Biochemist: The target is a LysR family transcriptional regulator from Vibrio: MRKLVPLKSIYAFVAVAESGSMTEAAQILSVSHSAVSQAIKSLESQVYKPLFDRIGRQVQLNADGKKYYRKVAPALEQIVDAKEAL

The starting nanobody, numbered sequentially along the chain, is: EVQLVESGGGLVQTGGSLRLSCTASGSIKSFMRMGWYRQVPGTQYELVAGITGSGFIKYEDSVKGRFTISRDNAKNTLYLQMNSLKPEDTGMYYCAGGDVDEDSSSWGQGTQVTVSS

A model of the two together, with the target as the first chain:
């Protein structure tokens, strides 16, 4: 059976990717900045690739991050929508 | 390449309402970010309201509680409902967005909003 990446780490990844900011993602998720940073580091260690570049104060997806986002963002949306459909 | 076309601007009195529409030539479902920007004469563009692919919404402080952003993925349309309009809201309003390739966000031509005293 394939090893699963924690869903919490994927949610943090999507929030950072879409906001472009660790701080804004932390606000969206109602957690600390360090919790977001740790979730991202954990995800990158599990996929064996960095997924973001830092450009000044901003964070943006690198090429691998874009590939990952294209797959996980729609999947996460379907998981969230499944709860709303009950 | 997705094209965006804004509509719904016009002249309105203080306290009035307008609804802006931004229709895309293709699917917006995969857009990572979309939003409404405005340029007041002599200033830089500022984000008025944004919505992300996962539905995270952000408003500029001066429009919170008065403006509402929404999207209809089936119609490939982004909306901005503007209530309780003030003269300070006067400006050219642009729709912008794109998929994960953020190098080339698409921008519309703009729609003028003018709020008279």

Structural biologist: All structures and binding effects here are computed, not measured.

Biochemist: The first mutant is T52F, in the nanobody's CDR2. What does it replace?

Structural biologist: T52 lies against target E18 and hydrogen-bonds to it. The substitution is predicted to impair binding, and the mutant cannot be placed reliably. Phenylalanine lacks the hydroxyl and may be too bulky here.

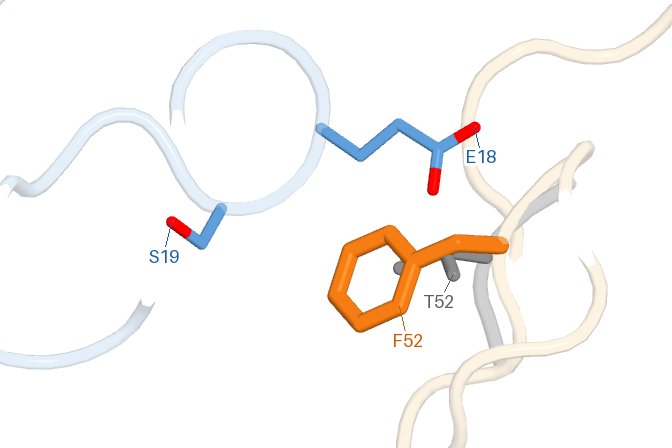
T52F near target E18 and S19, with the old side chain gray, the new one orange and target residues blue. Throughout, dashed lines are the polar contacts of just the one model drawn; the text goes by what most predictions agree on, which may be fewer bonds.

Biochemist: Back on the starting design, what about K29N, T52S and F56Y?

Structural biologist: K29 in CDR1 forms a salt bridge with target E77, T52 bonds to E18, and F56 in CDR2 rests on target Y11, A15 and I28. The combination is predicted to be deleterious. Without a dependable model of the complex, I cannot single out a cause.

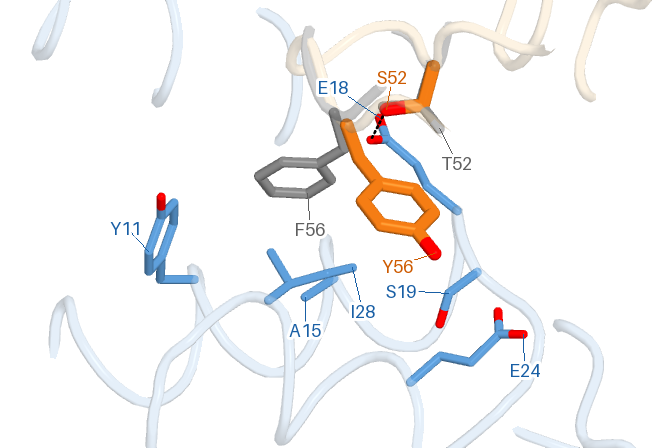
F56Y and T52S with target Y11, A15, E18 and I28.

Biochemist: And M32N, G53R and K58Y?

Structural biologist: M32 in CDR1 contacts target E18 and Y69. In CDR2, G53 grazes E18 and K58 pairs with target E24. This mutant is predicted to impair binding. Y58 meets target S19, E24 and I28 but forms no salt bridge, N32 and R53 make only glancing contact, and the binder's V100 leaves target K66 and R70. These losses probably outweigh the gains.

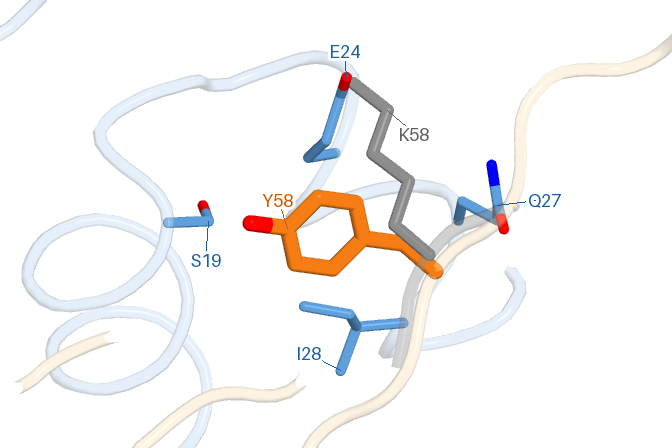
K58Y with target S19, E24, Q27 and I28, the old binder overlaid on the new pose.

Biochemist: What does S54E do in CDR2?

Structural biologist: S54 hydrogen-bonds to target E18 through both backbone and side chain. Glutamate is predicted to be strongly deleterious, and no convincing pose emerges. Its charge would probably repel E18 and nearby target E77.

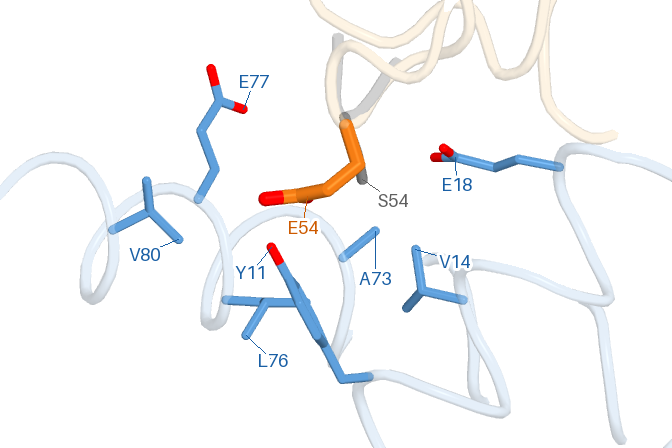
S54E with target V14, E18, L76 and E77.

Biochemist: How about G53R, S54L and F56W together?

Structural biologist: G53 and S54 touch only target E18, while F56 covers Y11, A15 and I28. The trio is predicted to improve binding greatly and becomes the best design so far. R53 now meets target P74 and forms a salt bridge with E77. L54 keeps the backbone bond to E18 while nestling against V14, L76 and E77, and W56 also reaches V14. Extra nonpolar burial and charge pairing probably help, though their shares cannot be separated.

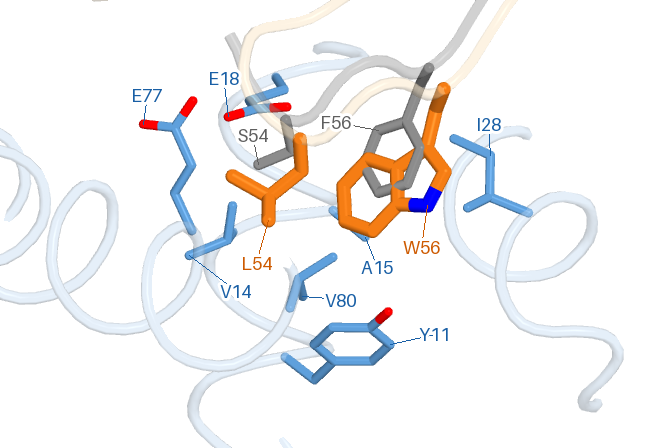
S54L and F56W with target Y11, V14, A15, E18 and I28.

Biochemist: Building on that design, what happens with K29R, M32Y and L54T?

Structural biologist: Here K29 only brushes target E77, M32 touches E18 and Y69, and L54 sits among V14, E18, L76 and E77. The mutant is predicted to impair binding severely. R29 pairs with target E77 and D81, and Y32 meets Y69, R70 and P74. However, T54 loses L76 and E77, and the binder's K58 loses its bridge to target E24. New salt bridges apparently cannot compensate.

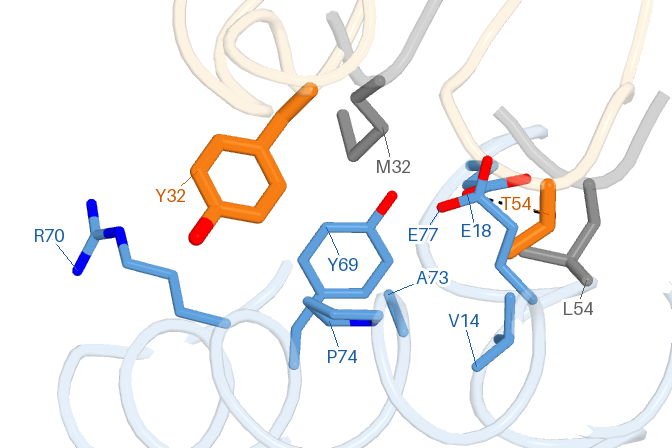
L54T and M32Y with target V14, E18, Y69, R70 and P74.

Biochemist: And L54T alone?

Structural biologist: It replaces the same leucine, which reaches target V14, L76 and E77, and is predicted to be deleterious, though less so. T54 adds a hydrogen bond to E18 but loses those three neighbours, suggesting that filling this hollow matters more than another polar bond.

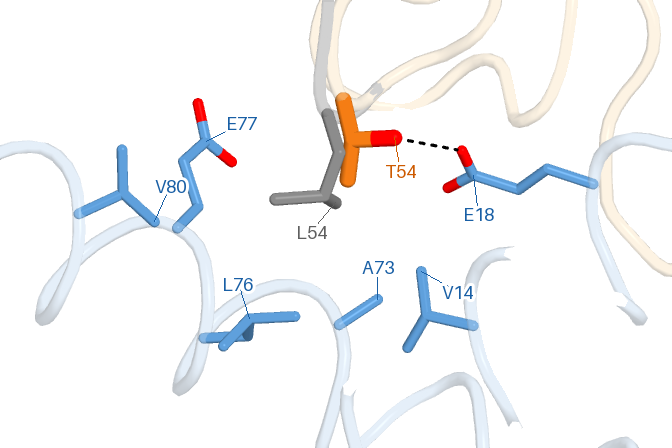
L54T with target V14, E18, L76 and E77.

Biochemist: What about R53E with V100Y and D101G in CDR3?

Structural biologist: R53 pairs with target E77, V100 leans on target K66, Y69 and R70, and D101 pairs with R70. Together the substitutions are predicted to impair binding heavily, leaving the pose uncertain. Removing both salt bridges and setting an acid beside E77 is a plausible cause.

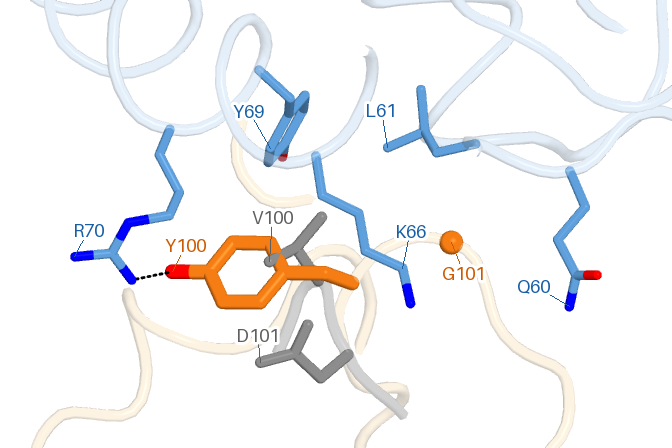
V100Y and D101G with target K66, Y69 and R70.

Biochemist: How do R33H, R53K and W56F fare?

Structural biologist: R33 in CDR1 hydrogen-bonds to the target backbone at A17 and E18, R53 bridges to E77, and W56 covers Y11, V14, A15 and I28. The set is predicted to be highly deleterious. H33 makes no lasting contact, K53 touches target A73 and E77 without a salt bridge, and F56 meets only E18 and I28. Each smaller side chain may lack the necessary reach.

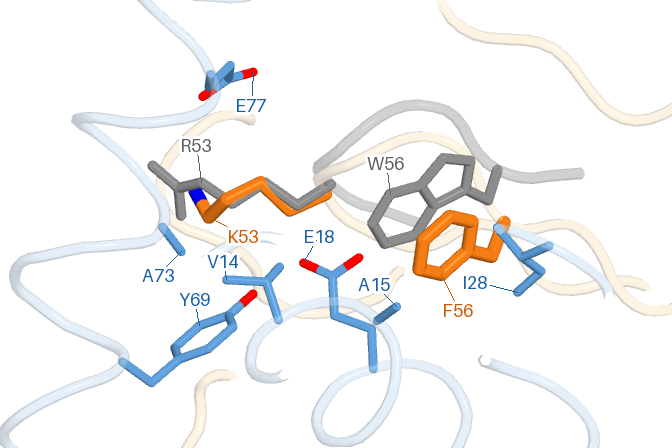
W56F and R53K with target V14, E18, I28, A73 and E77.

Biochemist: What does L54I do?

Structural biologist: Leucine contacts target V14, E18, L76 and E77. Its isomer is predicted to impair binding. I54 gains target Y11 but gives up L76 and E77, and the binder's R33 loses its bond to target A17. Shape seems to count, with branching next to the backbone fitting less well, as with threonine.

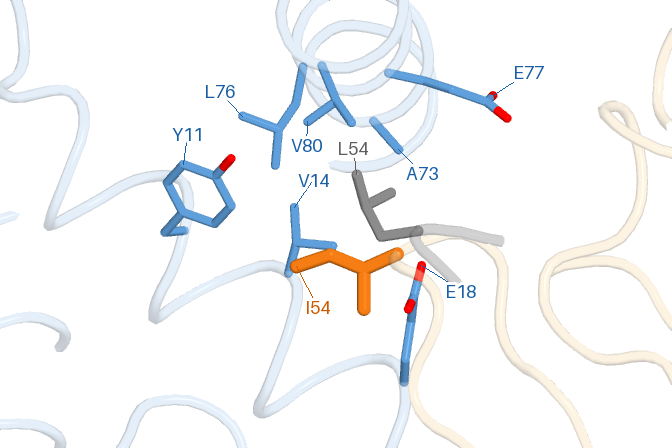
L54I with target Y11, V14, E18, L76 and E77.

Biochemist: And R33K, R53Y and K58R?

Structural biologist: R33 holds the target backbone, while R53 and K58 pair with target E77 and E24. The combination is predicted to be neutral, so the best design so far stands. K33 scarcely reaches E18, but Y53 lies along target A73, P74 and E77 and hydrogen-bonds to E77. R58 keeps the E24 bridge, and the binder's K29 pairs with E77. Gains may offset losses.

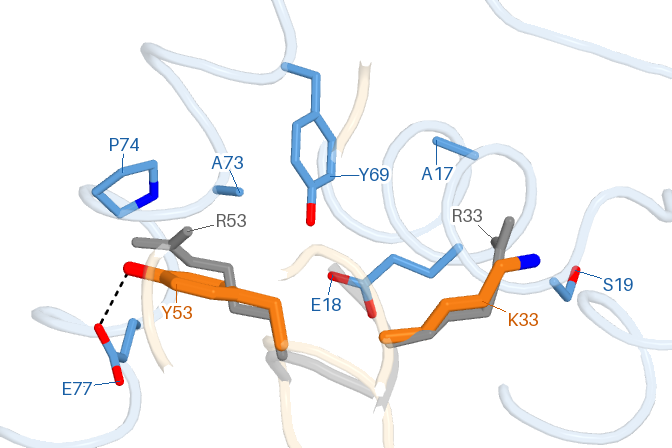
R53Y and R33K with target A17, E18, A73, P74 and E77.

Biochemist: What follows from R33D?

Structural biologist: It replaces the arginine bonded to the target backbone at A17 and E18, and is predicted to be very deleterious. D33 has no persistent partner. Aspartate is short, cannot donate hydrogen bonds to backbone carbonyls, and probably sits poorly near acidic E18.

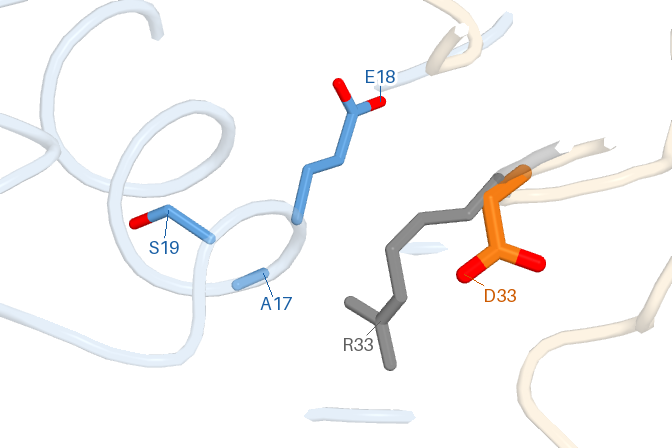
R33D with target A17, E18 and S19.

Biochemist: And D101W?

Structural biologist: D101 forms a salt bridge with target R70. Tryptophan is predicted to impair binding sharply. W101 only skims target A17 through G20, and the binder's V100 loses K66, Y69 and R70. The charge pair probably holds CDR3 against that helix, though the new bulk may also displace it.

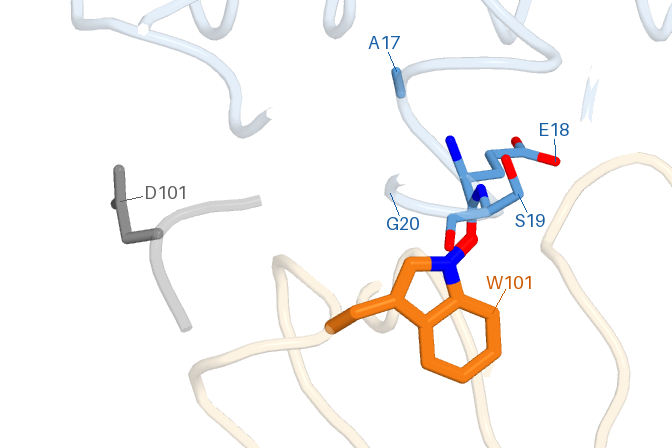
D101W with target A17, E18, S19 and G20, the old binder overlaid on the new pose.

Biochemist: What about W56K?

Structural biologist: W56 spreads over target Y11, V14, A15 and I28. Lysine is predicted to be severely deleterious, and no trustworthy complex results. A thin, charged chain is presumably a poor cover for this nonpolar patch.

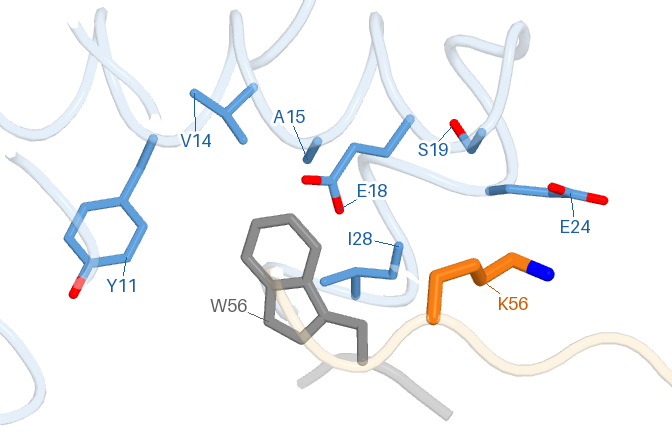
W56K with target Y11, V14, A15 and I28.

Biochemist: How does R53D behave?

Structural biologist: R53 rests on target P74 and pairs with E77. The substitution is predicted to impair binding greatly. D53 makes a backbone hydrogen bond to E18, but its negative charge lies close to both E18 and E77. Repulsion is the likely problem, even though the binder's K29 now pairs with E77.

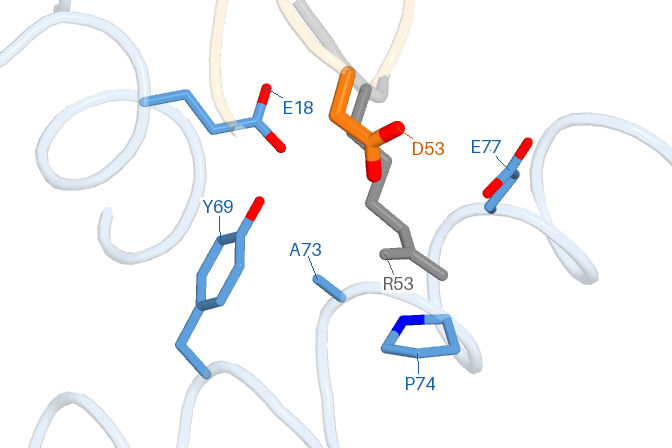
R53D with target E18, P74 and E77.

Biochemist: And V100Y by itself?

Structural biologist: V100 contacts target K66, Y69 and R70. Tyrosine is predicted to be deleterious. Y100 keeps all three and adds a hydrogen bond to R70, so the contacts do not explain the result.

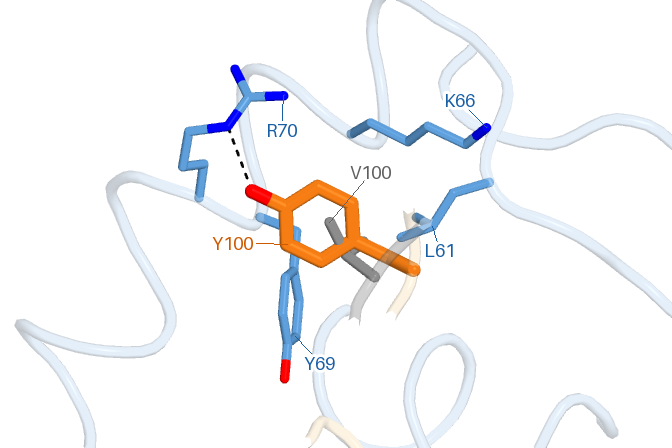
V100Y with target K66, Y69 and R70.

Biochemist: What of R53M, L54Y and K58N?

Structural biologist: R53 and K58 pair with target E77 and E24, and L54 occupies the hollow by V14 and L76. This mutant is predicted to impair binding drastically, and its placement is unresolved. Losing both positive charges could account for that, so tyrosine's own effect remains unknown.

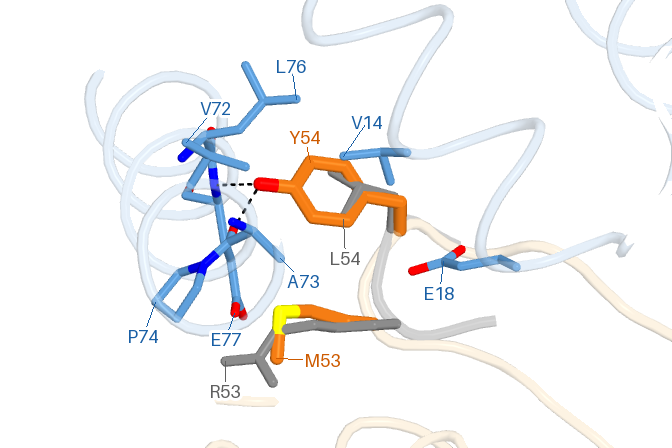
L54Y and R53M with target V14, E18, P74, L76 and E77.

Biochemist: And L54F?

Structural biologist: L54 touches target V14, E18, L76 and E77. Phenylalanine is predicted to be beneficial, making this the best design so far. F54 retains those contacts and the backbone bond to E18, and adds target A73. The ring probably fills the hollow more completely.

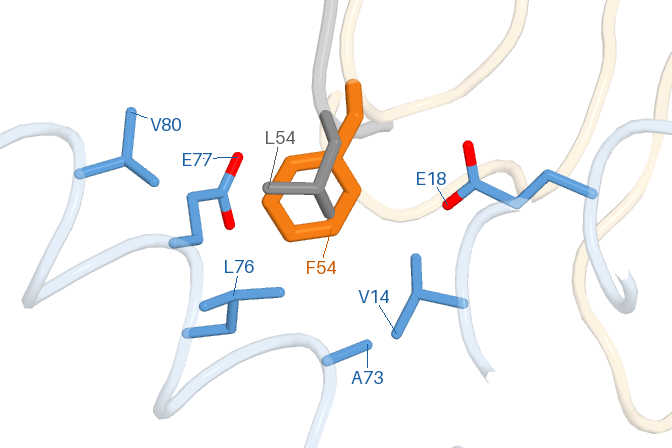
L54F with target V14, E18, A73, L76 and E77.

Biochemist: From there, what do K29S, F54L and D99L do?

Structural biologist: In this design K29 pairs with target E77, F54 fills the hollow, and D99 in CDR3 has no stable partner. The mutant is predicted to impair binding. Neither S29 nor L99 engages the target, and L54 loses A73 and side-chain contact with E18. That fits the preference for phenylalanine, though the missing salt bridge may contribute.

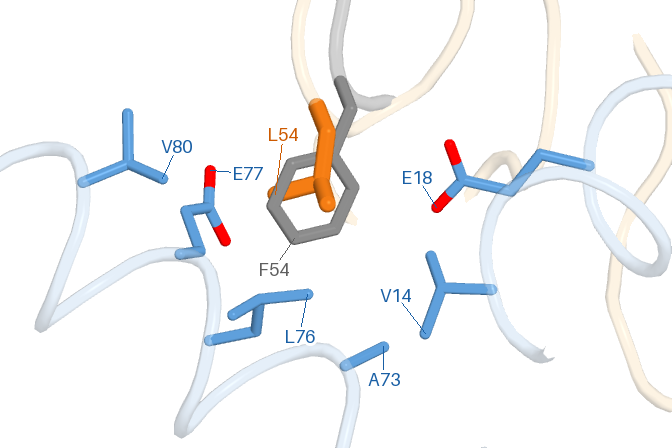
F54L with target V14, E18, A73, L76 and E77.

Biochemist: Which design comes out best overall?

Structural biologist: The one carrying G53R, S54F and F56W. It has a confidently modelled interface and is predicted to bind far better than the start: EVQLVESGGGLVQTGGSLRLSCTASGSIKSFMRMGWYRQVPGTQYELVAGITRFGWIKYEDSVKGRFTISRDNAKNTLYLQMNSLKPEDTGMYYCAGGDVDEDSSSWGQGTQVTVSS

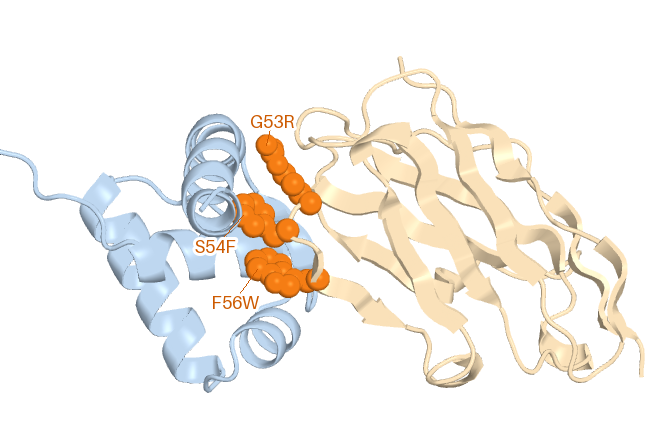
The final complex, with the target pale blue, the binder pale orange and side chains that differ from the start as orange spheres.

Biochemist: So what does this target want from a binder?

Structural biologist: The predictions favor large nonpolar side chains in CDR2: phenylalanine at 54, among target V14, A73 and L76, and tryptophan at 56, over Y11, V14, A15 and I28. Around them they favor partners for the target's acids, with binder R53 and K29 facing E77, K58 facing E24, T52 bonding to E18 beside M32, and R33 holding the backbone at A17 and E18. Tyrosine at 53 and arginine at 58 appear tolerable, though only seen in combination. In CDR3, they favor a compact V100 and an acidic D101 opposite target R70.

They disfavor acids at binder positions 33, 53 and 54, threonine or isoleucine at 54, lysine at 56, and bulky aromatics at 52, 100 and 101.